Substitutions in a nanobody against a Streptomyces helix-turn-helix protein

The target was a helix-turn-helix domain-containing protein from Streptomyces, possibly just one domain of it.

Target sequence: MSIRLRTDAFRELAQTHGHLTMQQQATAAGLGIGTISRLRSGEPAGQRAVAALLTVYGVEFDDLFQVTATVPAPRKPVAV

Starting nanobody, numbered sequentially along the chain like the target: DVQLQASGGGSVQAGGSLRLSCVASQNISSFVVLGWYRQVPGSQRERVALILESTTIYAGSVEGRFTISRDNAKNSIYLQMNNLKPEDSAVYYCRARDLRVYWGQGTQVTVSS

The predicted pose of the binder on its target:
Amino acid sequence: MSIRLRTDAFRELAQTHGHLTMQQQATAAGLGIGTISRLRSGEPAGQRAVAALLTVYGVEFDDLFQVTATVPAPRKPVAV
Amino acid sequence: DVQLQASGGGSVQAGGSLRLSCVASQNISSFVVLGWYRQVPGSQRERVALILESTTIYAGSVEGRFTISRDNAKNSIYLQMNNLKPEDSAVYYCRARDLRVYWGQGTQVTVSS
């Protein structure tokens, strides 16, 4: 099972908090921009990222994250 | 079906301590998120503390006073509540999350000034 960001909810919360750019979102959460980018593209959230974003936005886990039973697809080779 | 049994509530004076326990009917390592919530009558349940595998998250109002922990061997999570305040009075619920949400029955915590 994986934890994934609810991207629409995150966008709305970030806008309400004035975090309009990924740099602002990363800075507010104490995360790297790459981490924010991967979360927004639907990659699984690690425990640290979950804690940081719940703390920043002060919302419930299910408001910002979902749990999926999806087994990650095998890693796809780039262009080959 | 998953069952969660919460216990350890009671009445204490302000500044006191209580320890809540929640025992699950199945292996708690199968849950993605475990936690404690509380509810004052007329309000929605609010998050008090969450624990993932090893990472903990606290509501700002309880940070530094409350500690969530887990014991996978006992299928249990705990909430140690120190320096209790009257505003901590509520019904406390444990919650477990996998693909579904499971709630324990509430345990009343009452803190008198």

All structures and binding changes described here came from computational prediction, not from laboratory measurement.

The first variant combined T55→V and T56→A in the binder's CDR2. T55 had packed against target Q47 and hydrogen-bonded to it through both side chain and backbone, while T56 had made no steady contact. The pair ranked higher than the starting design and became the baseline. V55 kept the packing and backbone bond, A56 stayed clear of the target, and the side-chain bonds from binder residues 55 and E53 to Q47 disappeared. Valine resembles threonine without the hydroxyl, so a nonpolar surface may suit this spot, although neither substitution was tested alone.

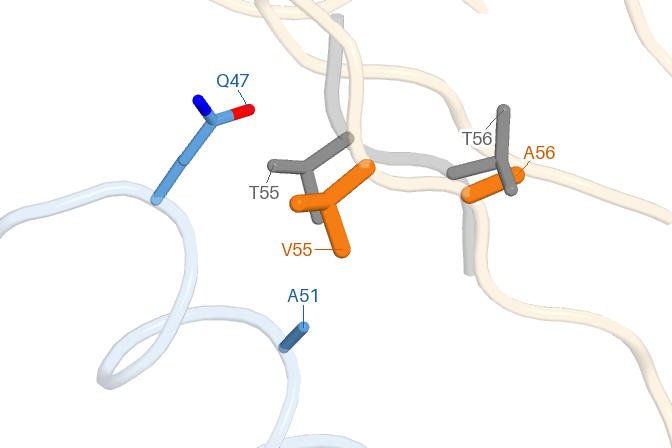
T55→V and T56→A near target Q47 and A51, with old side chains in gray, new ones in orange and target residues in blue. Dashes in these pictures mark polar contacts in a single prediction; the discussion ignores those that don't recur across predictions.

V55→H came next, replacing the valine that lay against target Q47. It was computed to be strongly unfavorable. Histidine made the same kinds of contact, so these do not explain the drop, but a larger, polar ring may fit poorly beside the target helix.

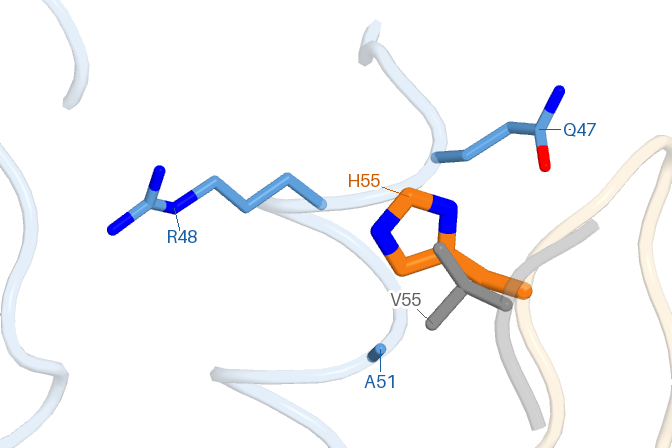
V55→H beside target Q47, R48 and A51.

The next variant carried S30→N, L52→Y, V55→Q and R95→N. Binder S30 in CDR1 had grazed target M1, L52 in CDR2 had packed on Q47 and V50, V55 had rested on Q47, and R95 in CDR3 had formed a salt bridge with D62. It came out far behind in the prediction. The model found no reliable placement for it, and no single substitution could be blamed.

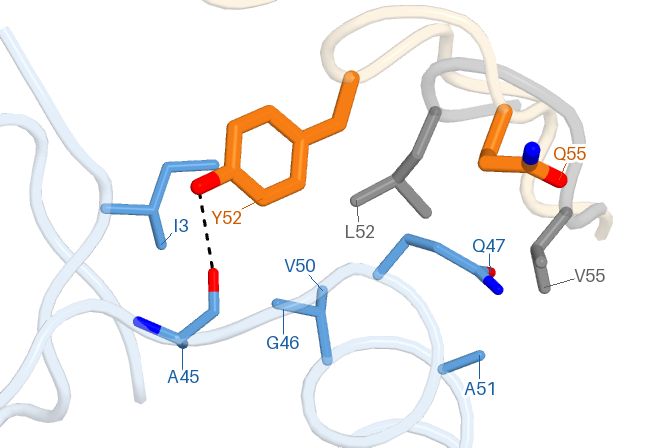
L52→Y and V55→Q, with target residues including Q47, V50 and A51.

I57→W enlarged a CDR2 residue that had packed against target A51 and L54. The variant was predicted to bind more weakly. Tryptophan kept A51 and hydrogen-bonded to target T55, and binder R47 gained packing and a salt bridge with target E60, but the L54 contact was lost. Isoleucine's fit against this hydrophobic helix face was probably worth more than the additions.

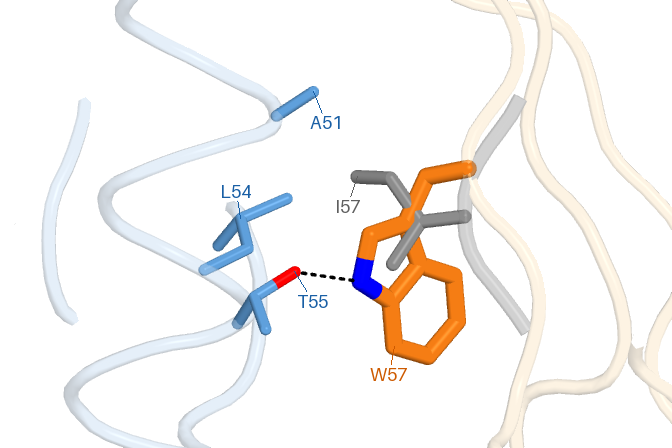
I57→W with target A51, L54 and T55.

R97→W changed a CDR3 arginine that had formed a salt bridge with target D62 and packed on V67, while lying near the like-charged target R6. This was computed to be favorable, and W97 joined the baseline. The tryptophan packed on target F61 and D62 and hydrogen-bonded to D62. It likely helped by adding aromatic packing and removing repulsion while still giving the aspartate a partner.

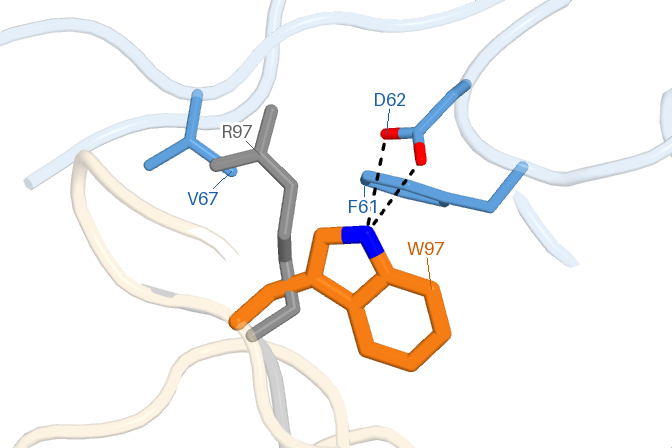
R97→W with target F61, D62 and V67.

V55→T and W97→R together restored two original residues, replacing the valine on target Q47 and the tryptophan on F61 and D62. The variant ranked far lower. Extra hydrogen bonds to Q47 and the salt bridge to D62 returned, but so did the proximity to target R6, and binder I57 lost its contact with L54. Polar contacts apparently did not make up for the lost packing and renewed repulsion.

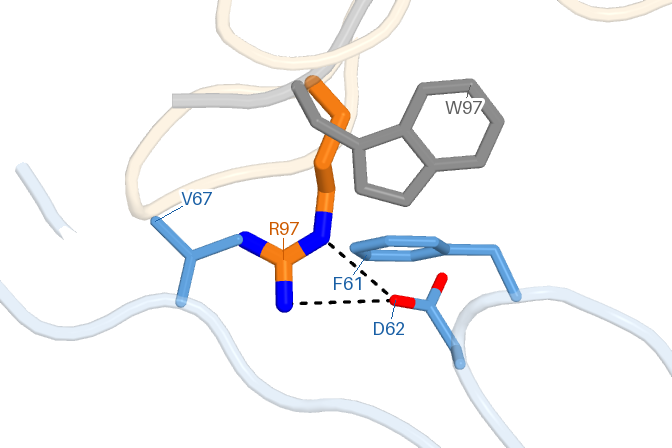
W97→R with target F61, D62 and V67.

L52→Y, E53→I, D98→V and L99→Y altered CDR2 and CDR3 at once. Binder L52 had packed on target Q47 and V50, E53 had made a backbone bond to Q47, D98 had touched M1, and L99 had rested on M1, V67 and T68. Predicted binding was much weaker. The binder adopted a different pose, with Y52 at target A9 and D63, I53 at E12, Q15 and T16, and neither V98 nor Y99 in steady contact. Disturbing both loops probably cost the original fit.

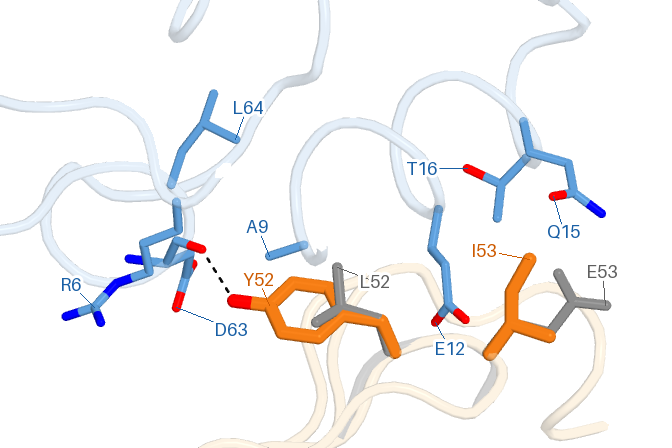
L52→Y and E53→I, with the old binder laid onto the new pose, near target A9, E12, Q15, T16 and D63.

V55→A trimmed the side chain lying against target Q47. It came out behind in the prediction. Alanine retained the backbone bond and some packing, and binder L99 picked up target A69. Since histidine had also fared poorly, the position seemed to favor valine's intermediate size and nonpolar surface.

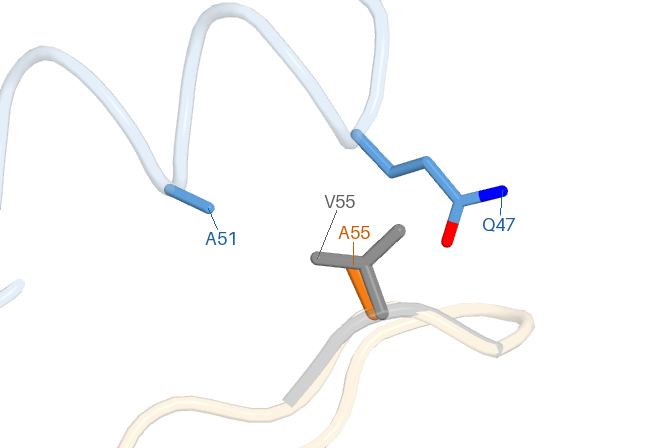
V55→A beside target Q47 and A51.

Another variant combined L50→I, V55→A, I57→R and R95→H. Binder L50 had brushed target L54 and F61, V55 had contacted Q47, I57 had covered A51 and L54, and R95 had paired with D62. The set was computed to be highly unfavorable. No dependable pose emerged. Putting a charge on a hydrophobic patch while giving up the arginine's salt bridge may have added to the cost already seen for alanine.

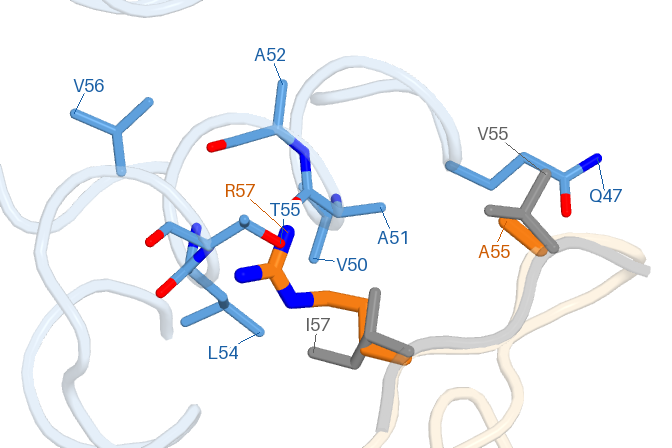
I57→R and V55→A laid onto the earlier design's pose, near target Q47, A51 and L54.

I28→L exchanged a CDR1 residue with no steady target contact. The variant ranked about level with the baseline and was not kept. Leucine also stayed off the target, which likely explains the indifference.

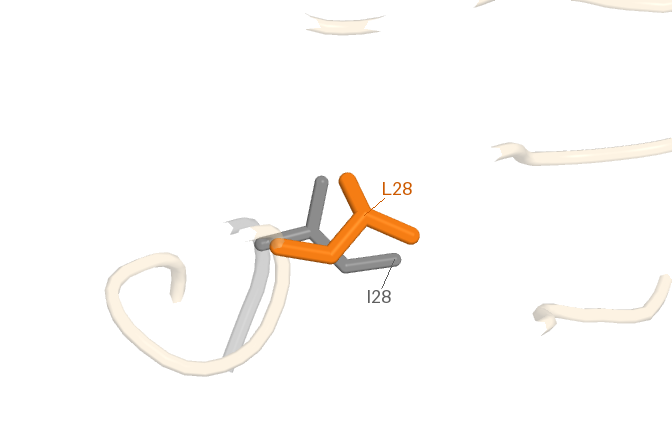
I28→L, with no target residue close enough to be drawn.

S54→T added a methyl group to a CDR2 residue that had hydrogen-bonded to target Q47 through backbone and side chain. Predicted binding was essentially unchanged, and the baseline kept serine. Threonine preserved both interactions, suggesting that either small hydroxyl-bearing residue could serve.

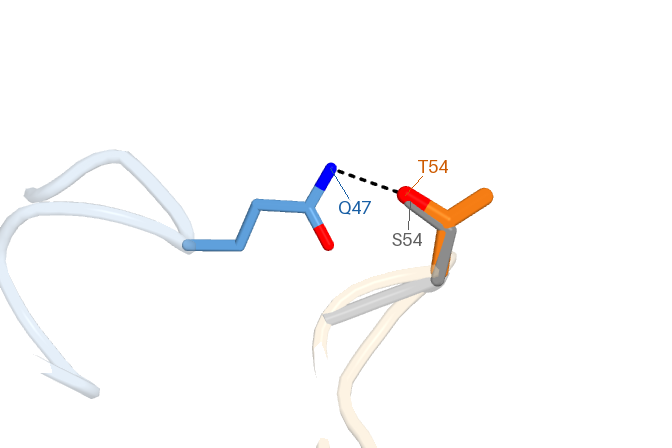
S54→T beside target Q47.

L99→W replaced the CDR3 leucine that had packed on target M1, V67 and T68. It ranked lower. Tryptophan touched M1 and A69 but left V67 and T68, so the broad ring probably fitted this strand less well.

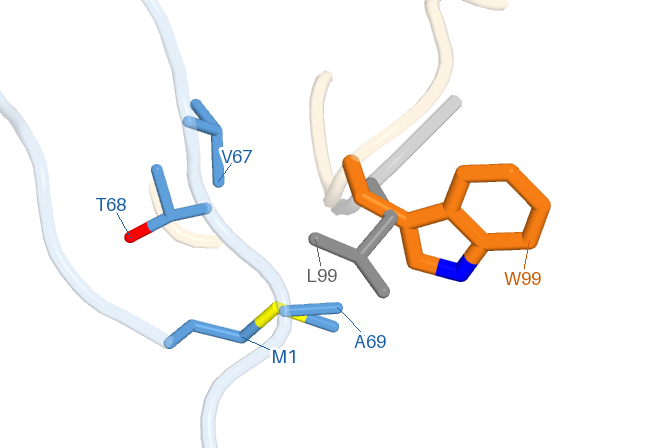
L99→W with target M1, V67, T68 and A69.

V33→A, L50→F, E53→S and R95→D were then introduced together. Binder V33 in CDR1 had packed on target F61, L50 had lightly touched L54 and F61, E53 had bonded to Q47 through its backbone, and R95 had paired with D62. The variant came out far behind in the prediction. Its position on the target was uncertain. An aspartate facing D62 could turn attraction into repulsion, though that effect was not isolated.

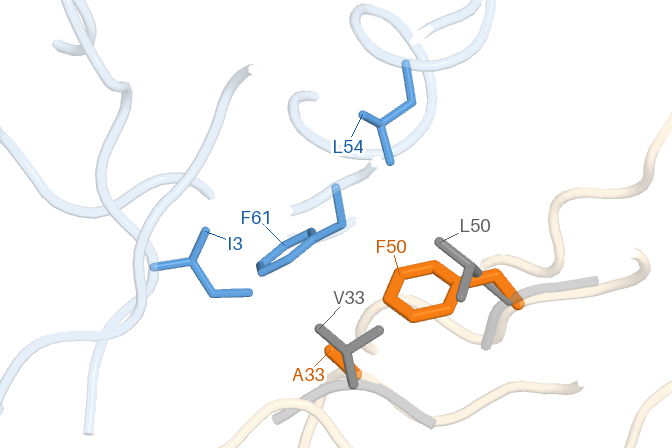
L50→F and V33→A laid onto the earlier design's pose, with target I3, L54 and F61.

I28→L and S54→T were next paired, the first away from the interface and the second at the serine bonded to target Q47. The variant ranked about the same and was not adopted. The bonds to Q47 persisted, and binder V32 lost its packing on target M1 at no evident cost.

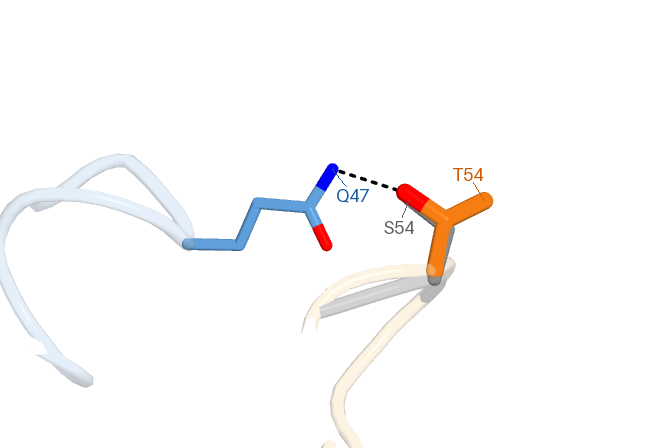
S54→T from the paired variant, beside target Q47.

V32→M and L52→D changed two hydrophobic contacts, with CDR1's V32 having packed on target M1, I3 and V67, and L52 on Q47 and V50. The pair was predicted to bind far more weakly. The model could not place it with confidence. Burying a carboxylate against V50 would be costly, and the longer methionine may also have fitted poorly.

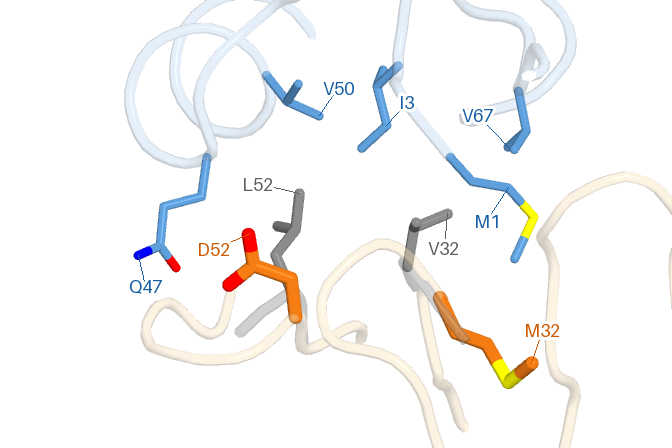
L52→D and V32→M laid onto the earlier design's pose, with target M1, I3, Q47, V50 and V67.

The following variant carried L52→Q, S54→Y, W97→P and L99→N. Binder L52 and S54 had both engaged target Q47, W97 had lain on F61 and D62, and L99 on M1, V67 and T68. It was computed to be very unfavorable. No convincing pose was found, plausibly because both loops lost hydrophobic side chains at once.

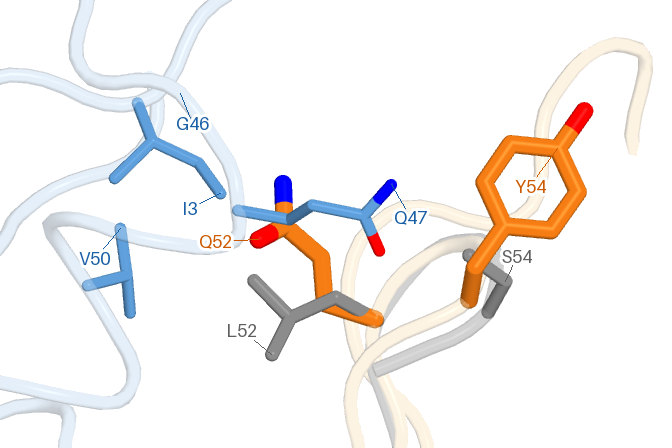
L52→Q and S54→Y laid onto the earlier design's pose, near target G46, Q47 and V50.

V33→A and S54→T were then joined by R100→N and V101→S in CDR3. Binder V33 had packed on target F61, S54 had bonded to Q47, R100 had made no steady contact, and V101 had skimmed D62. The variant came out ahead in the prediction, and all four substitutions entered the baseline. A33 only grazed F61, T54 kept the bonds to Q47, N100 stayed off the target, and S101 still skimmed D62. These contacts do not explain the gain. Because S54→T alone had been neutral, the other substitutions probably contributed, perhaps through loop shape or charge.

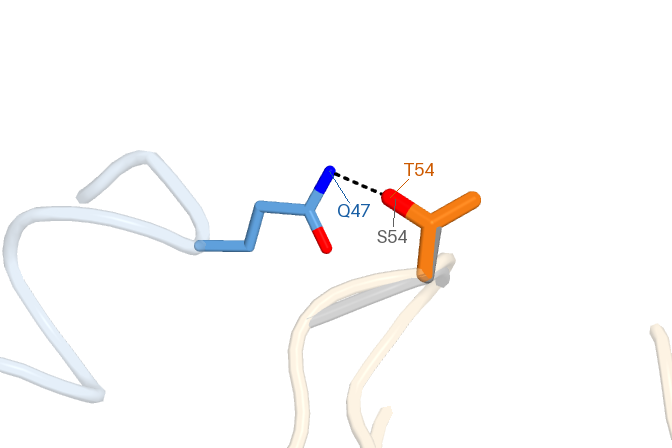
S54→T from the four-substitution variant, beside target Q47.

V32→P, T54→E, I57→F and W97→Y followed. Binder V32 had packed on target I3 and V67, T54 had bonded to Q47, I57 had covered A51 and L54, and W97 had packed on F61 and D62 and bonded to D62. The variant ranked much lower. P32 and F57 retained their packing partners, but E54 lost the side-chain bond to Q47 and Y97 the bond to D62. Binder L99 also left target V67, and Y37 stopped packing on E60. These losses may have outweighed new contacts elsewhere, including a salt bridge from binder R47 to E60.

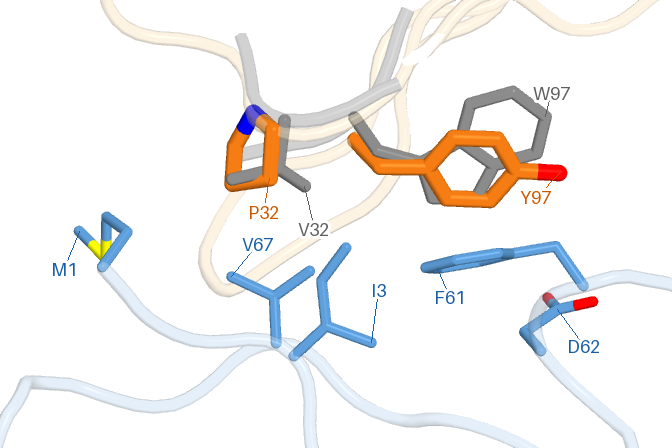
V32→P and W97→Y with target M1, I3, F61, D62 and V67.

T54→R, V55→S, I57→A and R95→Y replaced binder T54 and V55 at target Q47, I57 at A51 and L54, and R95 at D62. The variant was predicted to bind much more weakly. It had no trustworthy pose, likely reflecting the combined loss of CDR2 packing and the salt bridge.

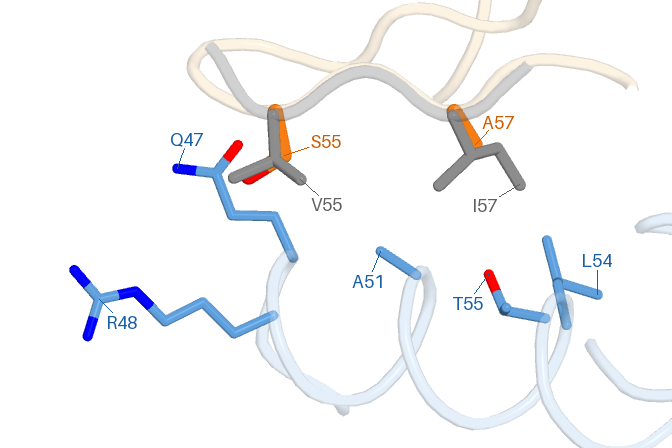
I57→A and V55→S laid onto the earlier design's pose, near target Q47, A51 and L54.

The best design overall carried V33→A, S54→T, T55→V, T56→A, R97→W, R100→N and V101→S. It ranked far higher than the starting design, and its interface was predicted with confidence.

Final sequence: DVQLQASGGGSVQAGGSLRLSCVASQNISSFVALGWYRQVPGSQRERVALILETVAIYAGSVEGRFTISRDNAKNSIYLQMNNLKPEDSAVYYCRAWDLNSYWGQGTQVTVSS

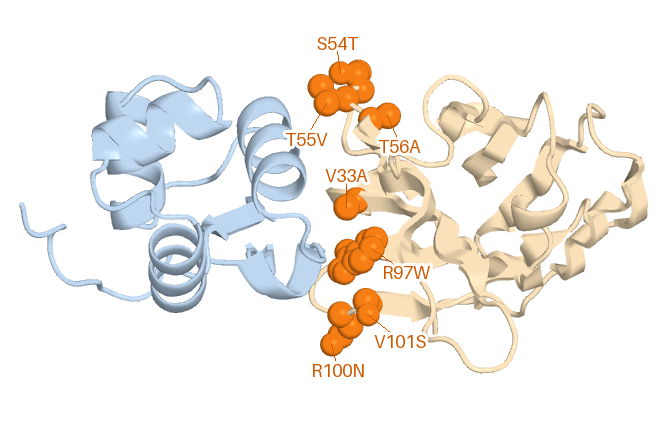
The final complex, with the target in pale blue, the binder in pale orange and side chains that differ from the start as orange spheres.

Against this target, the predictions favored a CDR2 fitted closely to the helix bearing Q47, V50, A51 and L54. That meant leucine at binder position 52, backbone bonds to Q47 from 53 through 55, serine or threonine at 54, valine at 55 and isoleucine at 57. In CDR3, they favored R95 paired with target D62, tryptophan at 97 against F61 and D62, and leucine at 99 along V67 and T68. Binder V32 added packing on target I3 and V67, D98 touched M1, and framework residues Y37 and R47 hydrogen-bonded to E60 and the backbone of V59, respectively.

The predictions disfavored histidine or alanine at binder position 55, tryptophan at 57 or 99, and arginine at 97, near target R6. Every variant that replaced L52 or R95 ranked far lower, although each also carried other substitutions. Overall, side chains of well-matched size and polarity appeared to matter more than extra hydrogen bonds or salt bridges.